The target is the alpha subunit of translation initiation factor eIF2B from Caenorhabditis elegans. The binder is a 126-residue nanobody.

Target sequence: MVQESIISSFRGKLENDPSKSTSLATVETLLEVLDRSRATTVAEFQNELNQVVAALEKTDYSSTSIRSAADLFTRFTSLAPAALLDQEDFSQVLDLYRQRARSFIKNVRGSRAKISKCARLFFTHHMNILTHSYSKVVLETILDAHKSGYHLHVWVTESQPDASGKLVFEELKKNGVPTTLVLDSCVGYVMERIQAVLVGAEGVMETGGIINKIGTVNVCIIAKSRHVPVYVCAETIKFVREFPLNQADIPQEFKYRTSVIERNNLELEHPDVDYTAPEFLTLIITDVGAMKPEAVGEELIKMYI

Starting nanobody: QVQLQESGGGLVQAGGSLRLSCTTSGRTFSSYAFSWFRQAPGEEREFVGAISWSGGSTDYADSVKGRFTISRDNAKNTFYLQMNSLKTEDTAVYYCAADTRYYSGEWLDSTEYDYWGQGTQVTVSS

A model of the two together, with the target as the first chain:
Amino acid sequence: MVQESIISSFRGKLENDPSKSTSLATVETLLEVLDRSRATTVAEFQNELNQVVAALEKTDYSSTSIRSAADLFTRFTSLAPAALLDQEDFSQVLDLYRQRARSFIKNVRGSRAKISKCARLFFTHHMNILTHSYSKVVLETILDAHKSGYHLHVWVTESQPDASGKLVFEELKKNGVPTTLVLDSCVGYVMERIQAVLVGAEGVMETGGIINKIGTVNVCIIAKSRHVPVYVCAETIKFVREFPLNQADIPQEFKYRTSVIERNNLELEHPDVDYTAPEFLTLIITDVGAMKPEAVGEELIKMYI
Amino acid sequence: QVQLQESGGGLVQAGGSLRLSCTTSGRTFSSYAFSWFRQAPGEEREFVGAISWSGGSTDYADSVKGRFTISRDNAKNTFYLQMNSLKTEDTAVYYCAADTRYYSGEWLDSTEYDYWGQGTQVTVSS
Repeated sequence: MVQESIISSFRGKLENDPSKSTSLATVETLLEVLDRSRATTVAEFQNELNQVVAALEKTDYSSTSIRSAADLFTRFTSLAPAALLDQEDFSQVLDLYRQRARSFIKNVRGSRAKISKCARLFFTHHMNILTHSYSKVVLETILDAHKSGYHLHVWVTESQPDASGKLVFEELKKNGVPTTLVLDSCVGYVMERIQAVLVGAEGVMETGGIINKIGTVNVCIIAKSRHVPVYVCAETIKFVREFPLNQADIPQEFKYRTSVIERNNLELEHPDVDYTAPEFLTLIITDVGAMKPEAVGEELIKMYI
Repeated sequence: QVQLQESGGGLVQAGGSLRLSCTTSGRTFSSYAFSWFRQAPGEEREFVGAISWSGGSTDYADSVKGRFTISRDNAKNTFYLQMNSLKTEDTAVYYCAADTRYYSGEWLDSTEYDYWGQGTQVTVSS
């Protein structure tokens, strides 16, 4: 009923705008809940949000991204001035939450432009860049550099099994970017020609490692062996408080679609994502600047405090 | 939290040298990038130079290139500015600044730094 309407709104945001992240769609959906809320206590409002988040987590979208975005939304919106906390009328508290949520979402929407601007500092003219999978922020970053006059050549892996790299290839070609599509198995073959690897992330871990589309760890290991820098483009909303040490530490919900888990098909090891440890990454380029992977933990503290 | 403390400022004649030090408190000195800024009376803060967290890369304002050298000693949690061939135009309060971001795209902009020292006065007499 109400939860079905909210889930439909959430899916609509992602289906109607292919460039929108799961994290952004989550916080926009939570703002809709906040706008309609008639809660009279913090506990009642928090319960309302928790029920919506639980419903969103049952979709085939990343539950880790949904939970992390919801946690940031709650922390950012629930910080209230001491003077307002003395108010008897909870509607004034909700109005403050609404104002803070709108400000938060405005900053998140501007994140990709800030990342693109920061990333320009690492491009040179006539640079060969390798990218893997479909990342909206990486695509925007490459297109921004191209429009700014950099003469890039972009090498795009197919990113099997979903072949999302073919979408990146077509979009770059349409915008006049010199682009070569390669097999995922050709990363080692072409790495000698590459000056930088540019990838996105589904999540940036507190230790500075990343979870991203399957194949990412292979690209990064090969890049490190050839002394090619690996730049990760990621909005700070994708920072999560997780500490995976190996591929087994990735939650099954992140690795596999819910429908695969429910079918209990254990004969195939076809995870959607892998984990890349921070030693294989050079910099994480974010909306608050470029940082070493080991600095992510301190940035997370700033965001939550 | 990081606290920064500058030292080594003072009065010097033109053509002379000074060495500024910036000492940090905190466990993660090696994770910070550091910059020197300076501010003359009535002027905006001006970027002087920066050093990467590893010490492998340095950058300098054009006005100080060849005269100033930045270094760091991670064992002592200390960041240095060696100033040679000083000019009266170098008279300013010198600040060290730190950030966990290696390269922000706006790194020359003083508003990009979260942690600042109190400043040390350098006065170059003619």

The target site combines a helical patch (Cys118, Leu121, Phe122) with strand residue Leu283 and a loop from Thr286 to Lys292. Helices also supply the charged Lys114, Lys117, Glu298, Glu299 and Lys302.

All structures and binding effects here are computed, and none is measured. Numbering is sequential along each chain and follows no antibody scheme. Each mutant is built on the incumbent, the best design so far.

## Mutant 1: S104F/G105S

These swaps enlarge two CDR3 residues. The starting nanobody has no reliable pose, so their contacts are unknown. With S104F/G105S, the binder is predicted to bind as poorly as before. No dependable interface appears, and the start remains the incumbent.

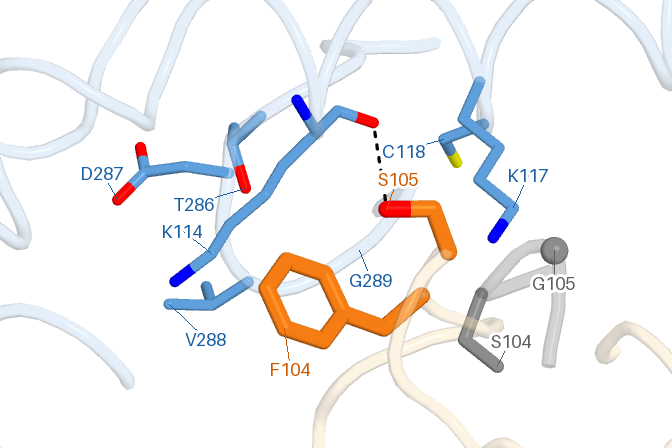
S104F/G105S, with old side chains gray, new ones orange and target residues, including Lys114, Cys118 and Val288, blue. These views use one predicted model apiece and draw its polar contacts as dashes; a bond that most other predictions lack is treated as absent in the text.

## Mutant 2: G105D/W107F

CDR3 gains an acid and trades an indole for a phenyl ring, at positions without assigned contacts. Predicted outcome: binding likely on par with the incumbent. The pose stays uncertain, and neither swap is kept.

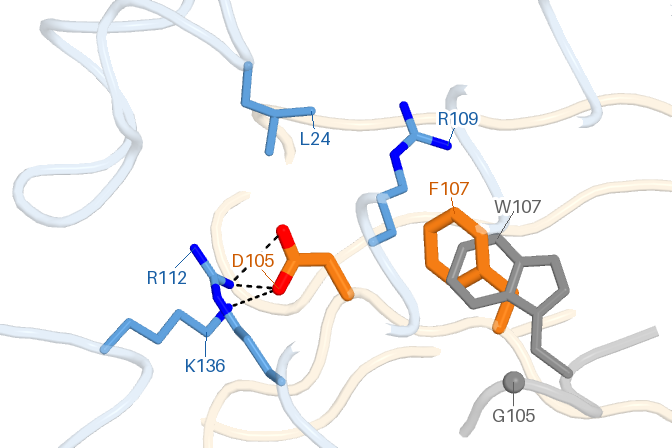
G105D/W107F with target Leu24, Arg109, Arg112 and Lys136, the old binder overlaid on the new pose.

## Mutant 3: T100I/W107F

The smaller ring comes with a nonpolar replacement for CDR3 Thr100, whose partners are also unknown. Seemingly, predicted affinity is as poor as the incumbent's. There are no trustworthy contacts to interpret, and the start stays.

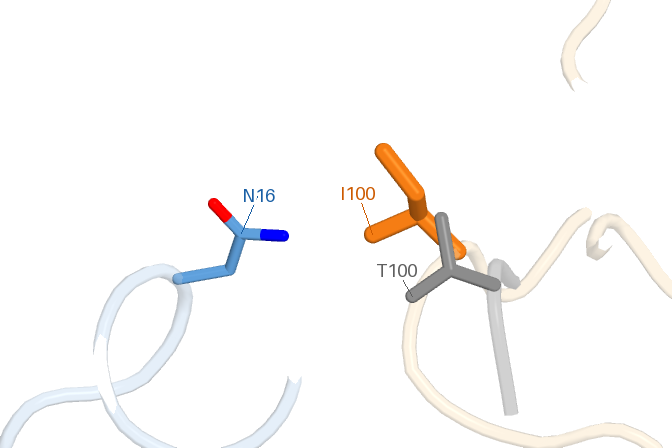
T100I overlaid on the new pose, with target Asn16.

## Mutant 4: Y103F/W107F

Two CDR3 aromatics, neither reliably placed, lose their hydrogen-bonding groups. Put simply, the modelled binder sticks just as poorly as before. Its placement remains unresolved, and both swaps are dropped.

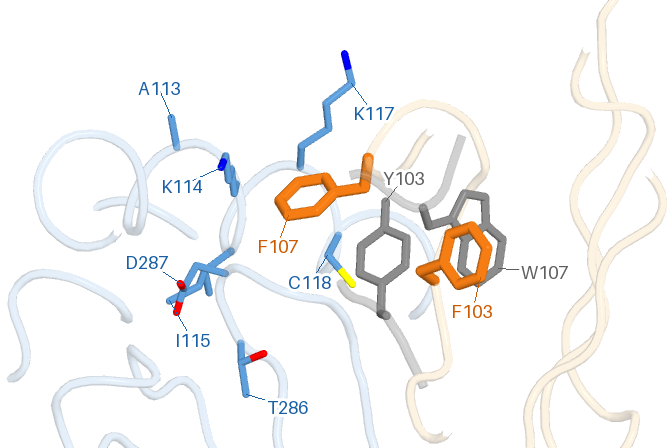
Y103F/W107F overlaid on the new pose, with target Lys114, Cys118 and Asp287.

## Mutant 5: Y102F

CDR3 Tyr102, with no established contacts, loses its hydroxyl. Upon Y102F, the complex is predicted to form far more readily, and this mutant becomes the incumbent.

Phe102 rests against target Leu121 and Phe122, while its backbone hydrogen-bonds to that of target Ala290. An aromatic ring plausibly suits this greasy patch, although the contacts do not explain why one hydroxyl matters so much in this version of CDR3.

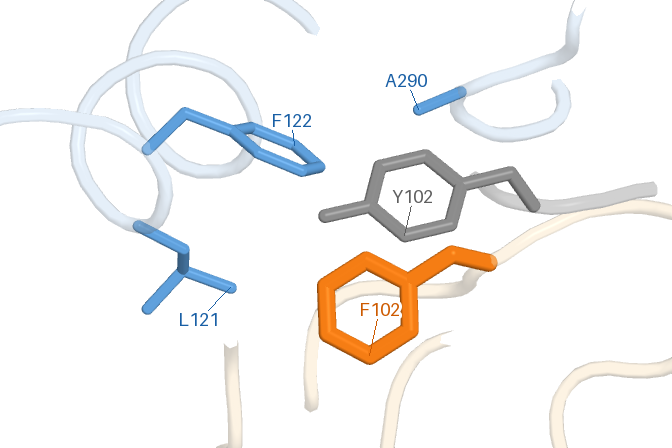
Y102F overlaid on the new pose, with target Leu121, Phe122 and Ala290.

## Mutant 6: S57Y/F102Y/W107F

CDR2 Ser57 hydrogen-bonds to the backbone of target Leu121 and touches Phe122, sharing that patch with binder Phe102. Trp107 lies against target Lys114, Cys118, Val288 and Gly289. In summary, predicted binding moves sharply downward.

The pose becomes unreliable, and the incumbent stands. Undoing Y102F or crowding the serine's position could be responsible, but the swaps are not separated.

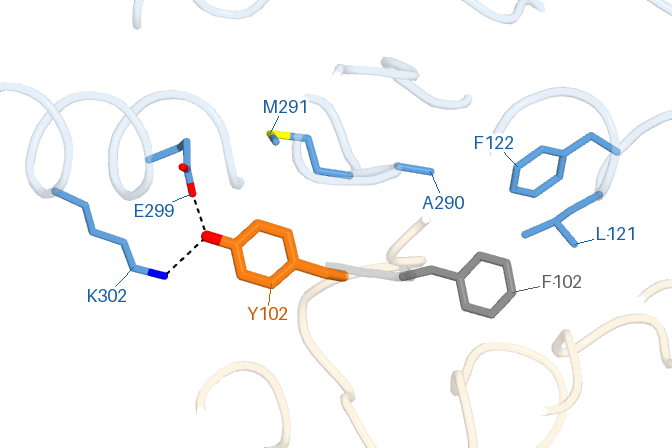
F102Y with target Leu121, Phe122 and Ala290.

## Mutant 7: W107F

This swap alone shrinks CDR3 Trp107, which spans the target's Lys114 helix and Val288 loop. With W107F, the binder is predicted to bind more readily, and the swap is kept.

Phe107 leans on target Lys114 and Lys117, presumably along their hydrocarbon stems. A smaller ring may fit more easily, though the contacts alone do not explain the gain.

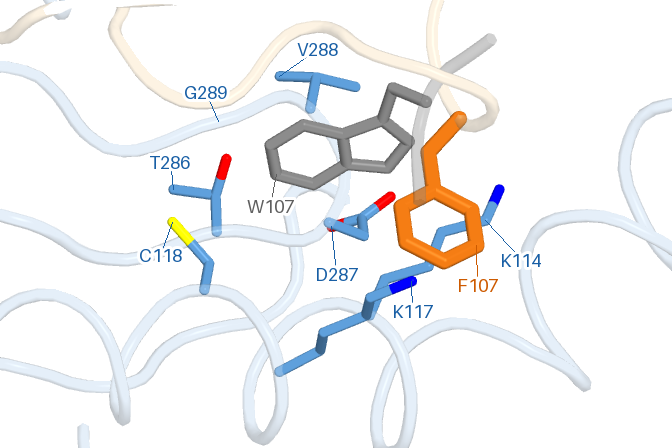
W107F with target Lys114, Lys117, Cys118 and Val288.

## Mutant 8: T100I/R101S

In CDR3, Thr100 grazes target Ala290, Met291, Ala295 and Glu298. Arg101 lies along target Val288 and Met291 and forms a salt bridge with Glu299, near the like-charged Lys302. Predicted outcome: binding likely far looser than the incumbent's.

No credible pose remains, and both swaps are dropped. Serine can replace neither arginine's reach nor its charge, a plausible cause, though Ile100 may contribute.

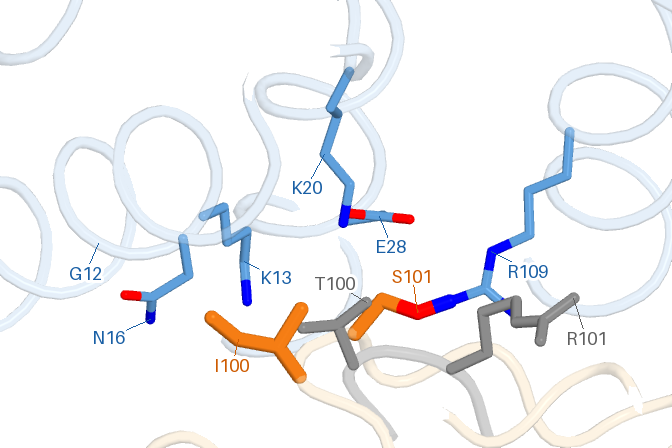
T100I/R101S overlaid on the new pose, with target Lys13, Asn16 and Glu28.

## Mutant 9: S30A/D99E

CDR1 Ser30 brushes target Lys292, and CDR3 Asp99 only just reaches target Lys302. Seemingly, predicted affinity is far lower than the incumbent's.

The pose is no longer dependable, and the pair is discarded. Such faint contacts do not explain the loss, but either residue might help shape its loop.

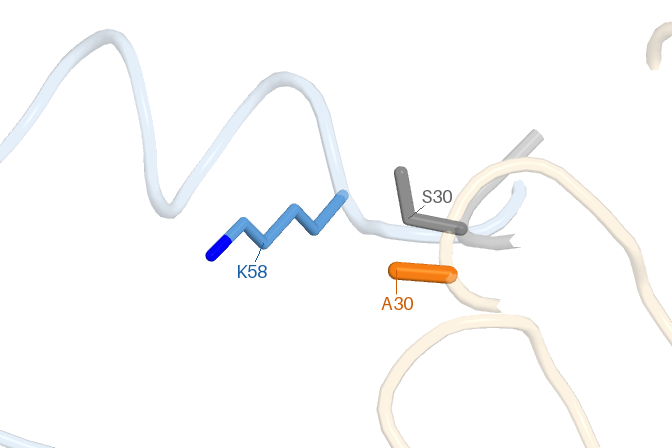
S30A overlaid on the new pose, with target Lys58.

## Mutant 10: F34M/D59Y/F102Y

CDR1 Phe34 has no lasting target contact, and CDR2 Asp59 touches target Leu121. Phe102 holds target Leu121, Phe122 and Ala290. Put simply, the modelled binder sticks far less tightly.

Its placement turns uncertain, and the incumbent stays. Altered internal packing, added bulk beside the target helix and the restored hydroxyl are all possible causes.

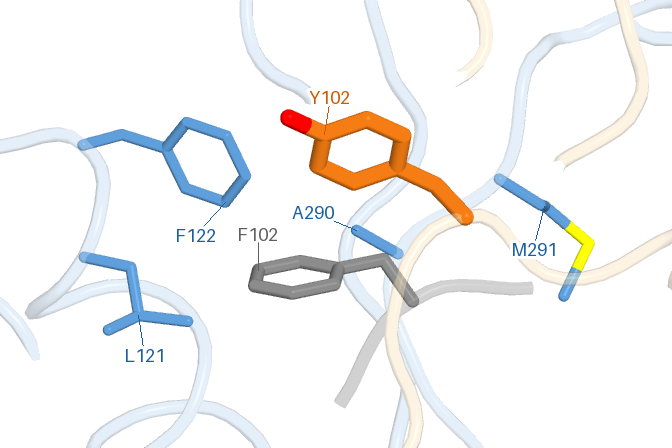
F102Y with target Leu121, Phe122, Ala290 and Met291.

## Mutant 11: F102Y/Y103F/S104P

Three CDR3 neighbours change. Phe102 sits on target Leu121 and Phe122, Tyr103 touches target Cys118, and Ser104 has no consistent partner. Upon these swaps, the complex is predicted to form more readily, and all three carry forward.

Tyr102 keeps the same packing and the backbone bond to target Ala290. Phe103 only skims target Leu121 and Val288, while Pro104 settles against target Cys118 and Leu121. Binder Arg101 loses its packing against target Val288.

Proline may stiffen the loop while covering nonpolar surface, though no swap can be credited alone. Tyrosine is evidently acceptable at 102 with these neighbours.

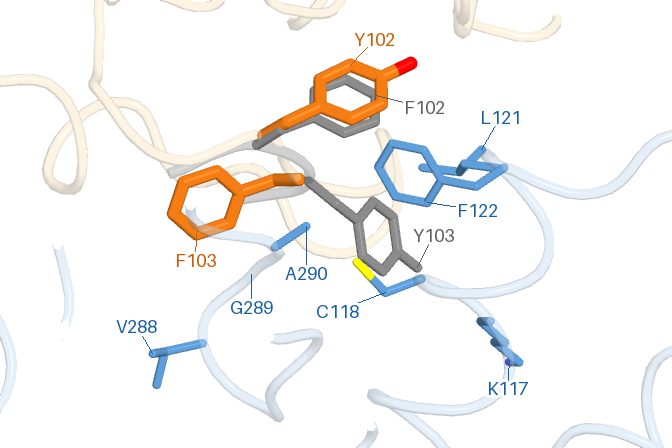
F102Y/Y103F with target Cys118, Leu121, Phe122 and Val288.

## Mutant 12: S54Y/F103Y

CDR2 Ser54 makes no regular contact, and Phe103 lightly touches target Leu121 and Val288. In summary, the direction of predicted binding is steeply downward.

The binder has no convincing placement, and neither swap is kept. A hydroxyl at 103 may suit the proline-containing loop poorly, or the large Tyr54 may disturb CDR2.

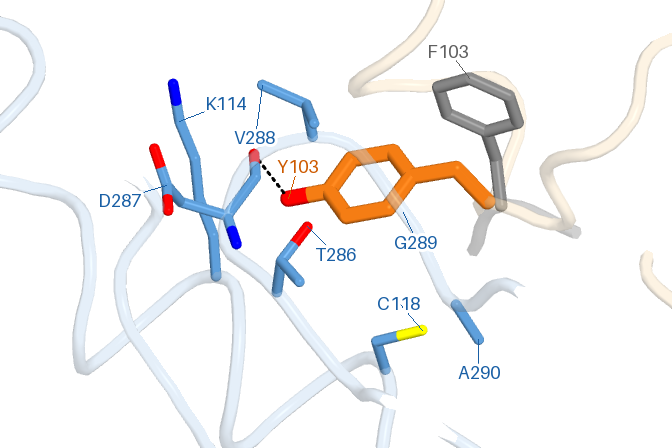
F103Y with target Cys118, Val288 and Gly289.

## Mutant 13: S31D

CDR1 Ser31, in glancing contact with target Lys292, becomes an acid. With S31D, the binder is predicted to bind more readily, giving a new incumbent.

Asp31 itself has no persistent contact. Elsewhere, Arg101 regains its packing against target Val288, Phe103 meets target Gly289, and Phe107 reaches target Cys118. Longer-range attraction to target Lys292 may help seat the binder, but no salt bridge supports that inference.

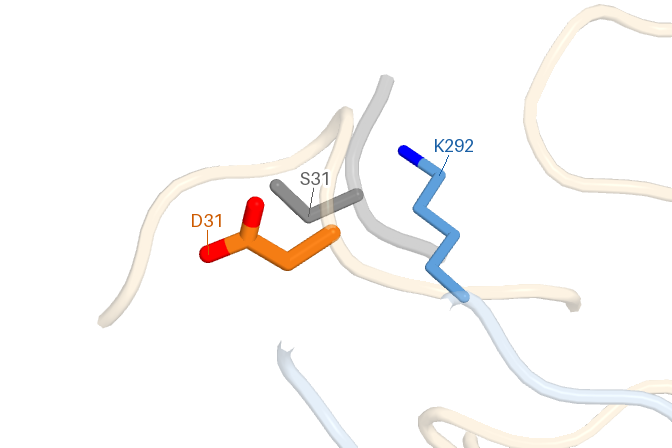
S31D with target Lys292.

## Mutant 14: D31S/F103Y/P104L

Asp31 has no stable partner, Phe103 rests on target Gly289, and Pro104 covers target Cys118 and Leu121. Predicted outcome: binding likely much looser than the incumbent's.

With the pose unresolved, the swaps are dropped. Reversing the favorable S31D probably costs something, and the added hydroxyl and lost proline may unsettle CDR3.

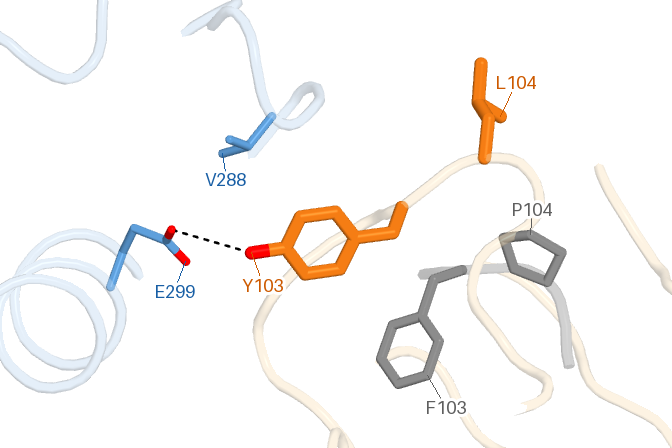
F103Y/P104L overlaid on the new pose, with target Val288 and Glu299.

## Mutant 15: R27F/F103Y/P104L

The same CDR3 pair, touching target Gly289, Cys118 and Leu121, changes alongside CDR1 Arg27, which lacks a steady partner. Seemingly, computed affinity is much lower, so the incumbent holds.

Again no reliable pose emerges, even with Asp31 retained. Suspicion falls on the shared F103Y/P104L pair, though R27F is not cleared.

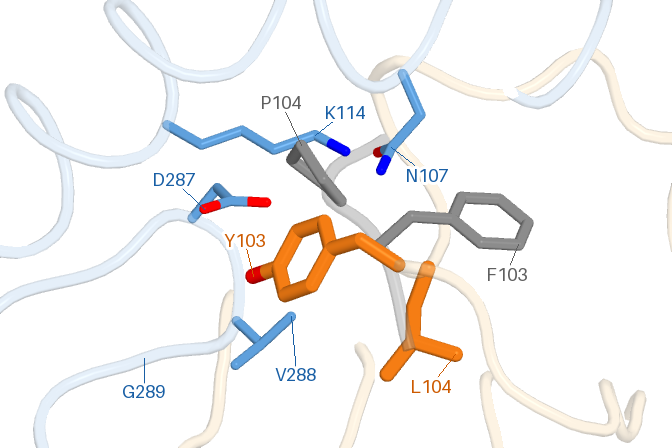
F103Y/P104L overlaid on the new pose, with target Lys114, Asp287 and Val288.

## Mutant 16: W53V/F103I

Two aromatics become branched aliphatics. CDR2 Trp53 spreads across target Phe122, Leu283, Ala290, Met291 and Lys292, while Phe103 meets target Gly289. Put simply, the binder is expected to stick far less tightly.

No trustworthy interface remains, and both swaps are discarded. These smaller side chains probably cannot cover what the flat rings do, although the loss cannot be assigned to either.

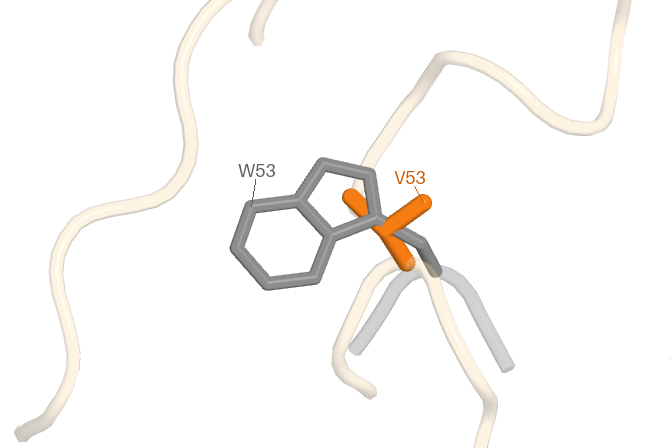
W53V overlaid on the new pose, with no target residue near enough to draw.

## Mutant 17: W53L/D114W

Trp53 bridges the target's helix, strand and loop. Binder Asp114, in CDR3, forms a salt bridge with target Lys302 near the like-charged Glu298. Upon W53L/D114W, the complex is predicted to form far less readily, and the incumbent stays.

Leu53 reaches only target Lys292, and Trp114 lies against target Lys302 without the charge pairing. Binder Asp31 gains a salt bridge to target Lys292, while Ser57 and Phe103 gain packing against target Leu121 and Val288, respectively. However, Asp59 leaves target Leu121, Phe107 leaves target Cys118, and Arg101 loses its hydrogen bond to the target's Val288 backbone. The lost indole coverage and Lys302 salt bridge plausibly outweigh the gains.

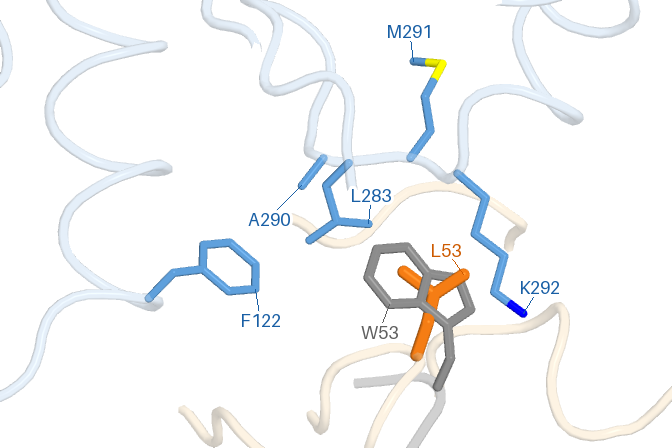
W53L with target Phe122, Leu283, Ala290, Met291 and Lys292.

## The overall best

Mutant 13 is the best design, with far better predicted binding than the start and a confidently modelled interface. It carries S31D/Y103F/S104P/W107F, with position 102 back at tyrosine.

Final sequence: QVQLQESGGGLVQAGGSLRLSCTTSGRTFSDYAFSWFRQAPGEEREFVGAISWSGGSTDYADSVKGRFTISRDNAKNTFYLQMNSLKTEDTAVYYCAADTRYFPGEFLDSTEYDYWGQGTQVTVSS

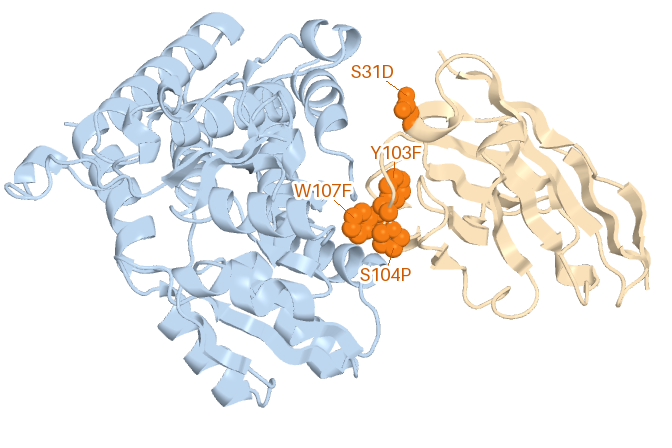
The final complex, target pale blue and binder pale orange, with side chains that differ from the start as orange spheres.

## What this target wants

The predictions favor rings over the target's nonpolar helix and adjacent loop. That means a broad tryptophan at binder position 53 and an aromatic at 102, either phenylalanine or tyrosine depending on its neighbours. Phe103, Pro104 and Phe107 complete the cover over target Cys118, Leu121 and Gly289.

Around this core they favor polar pairing: binder Arg101 with target Glu299, and binder Asp114 with target Lys302. Binder Ser30, Ser57 and Ser110 hydrogen-bond to target Lys292, Leu121 and Lys114, respectively. Aspartate at 31 helps without a steady contact.

They disfavor mutants that shrink Trp53, remove either salt bridge, replace Pro104, restore Tyr103 beside it, or add tyrosines to CDR2. Each of these warnings rests on combined swaps, so the individual costs remain uncertain.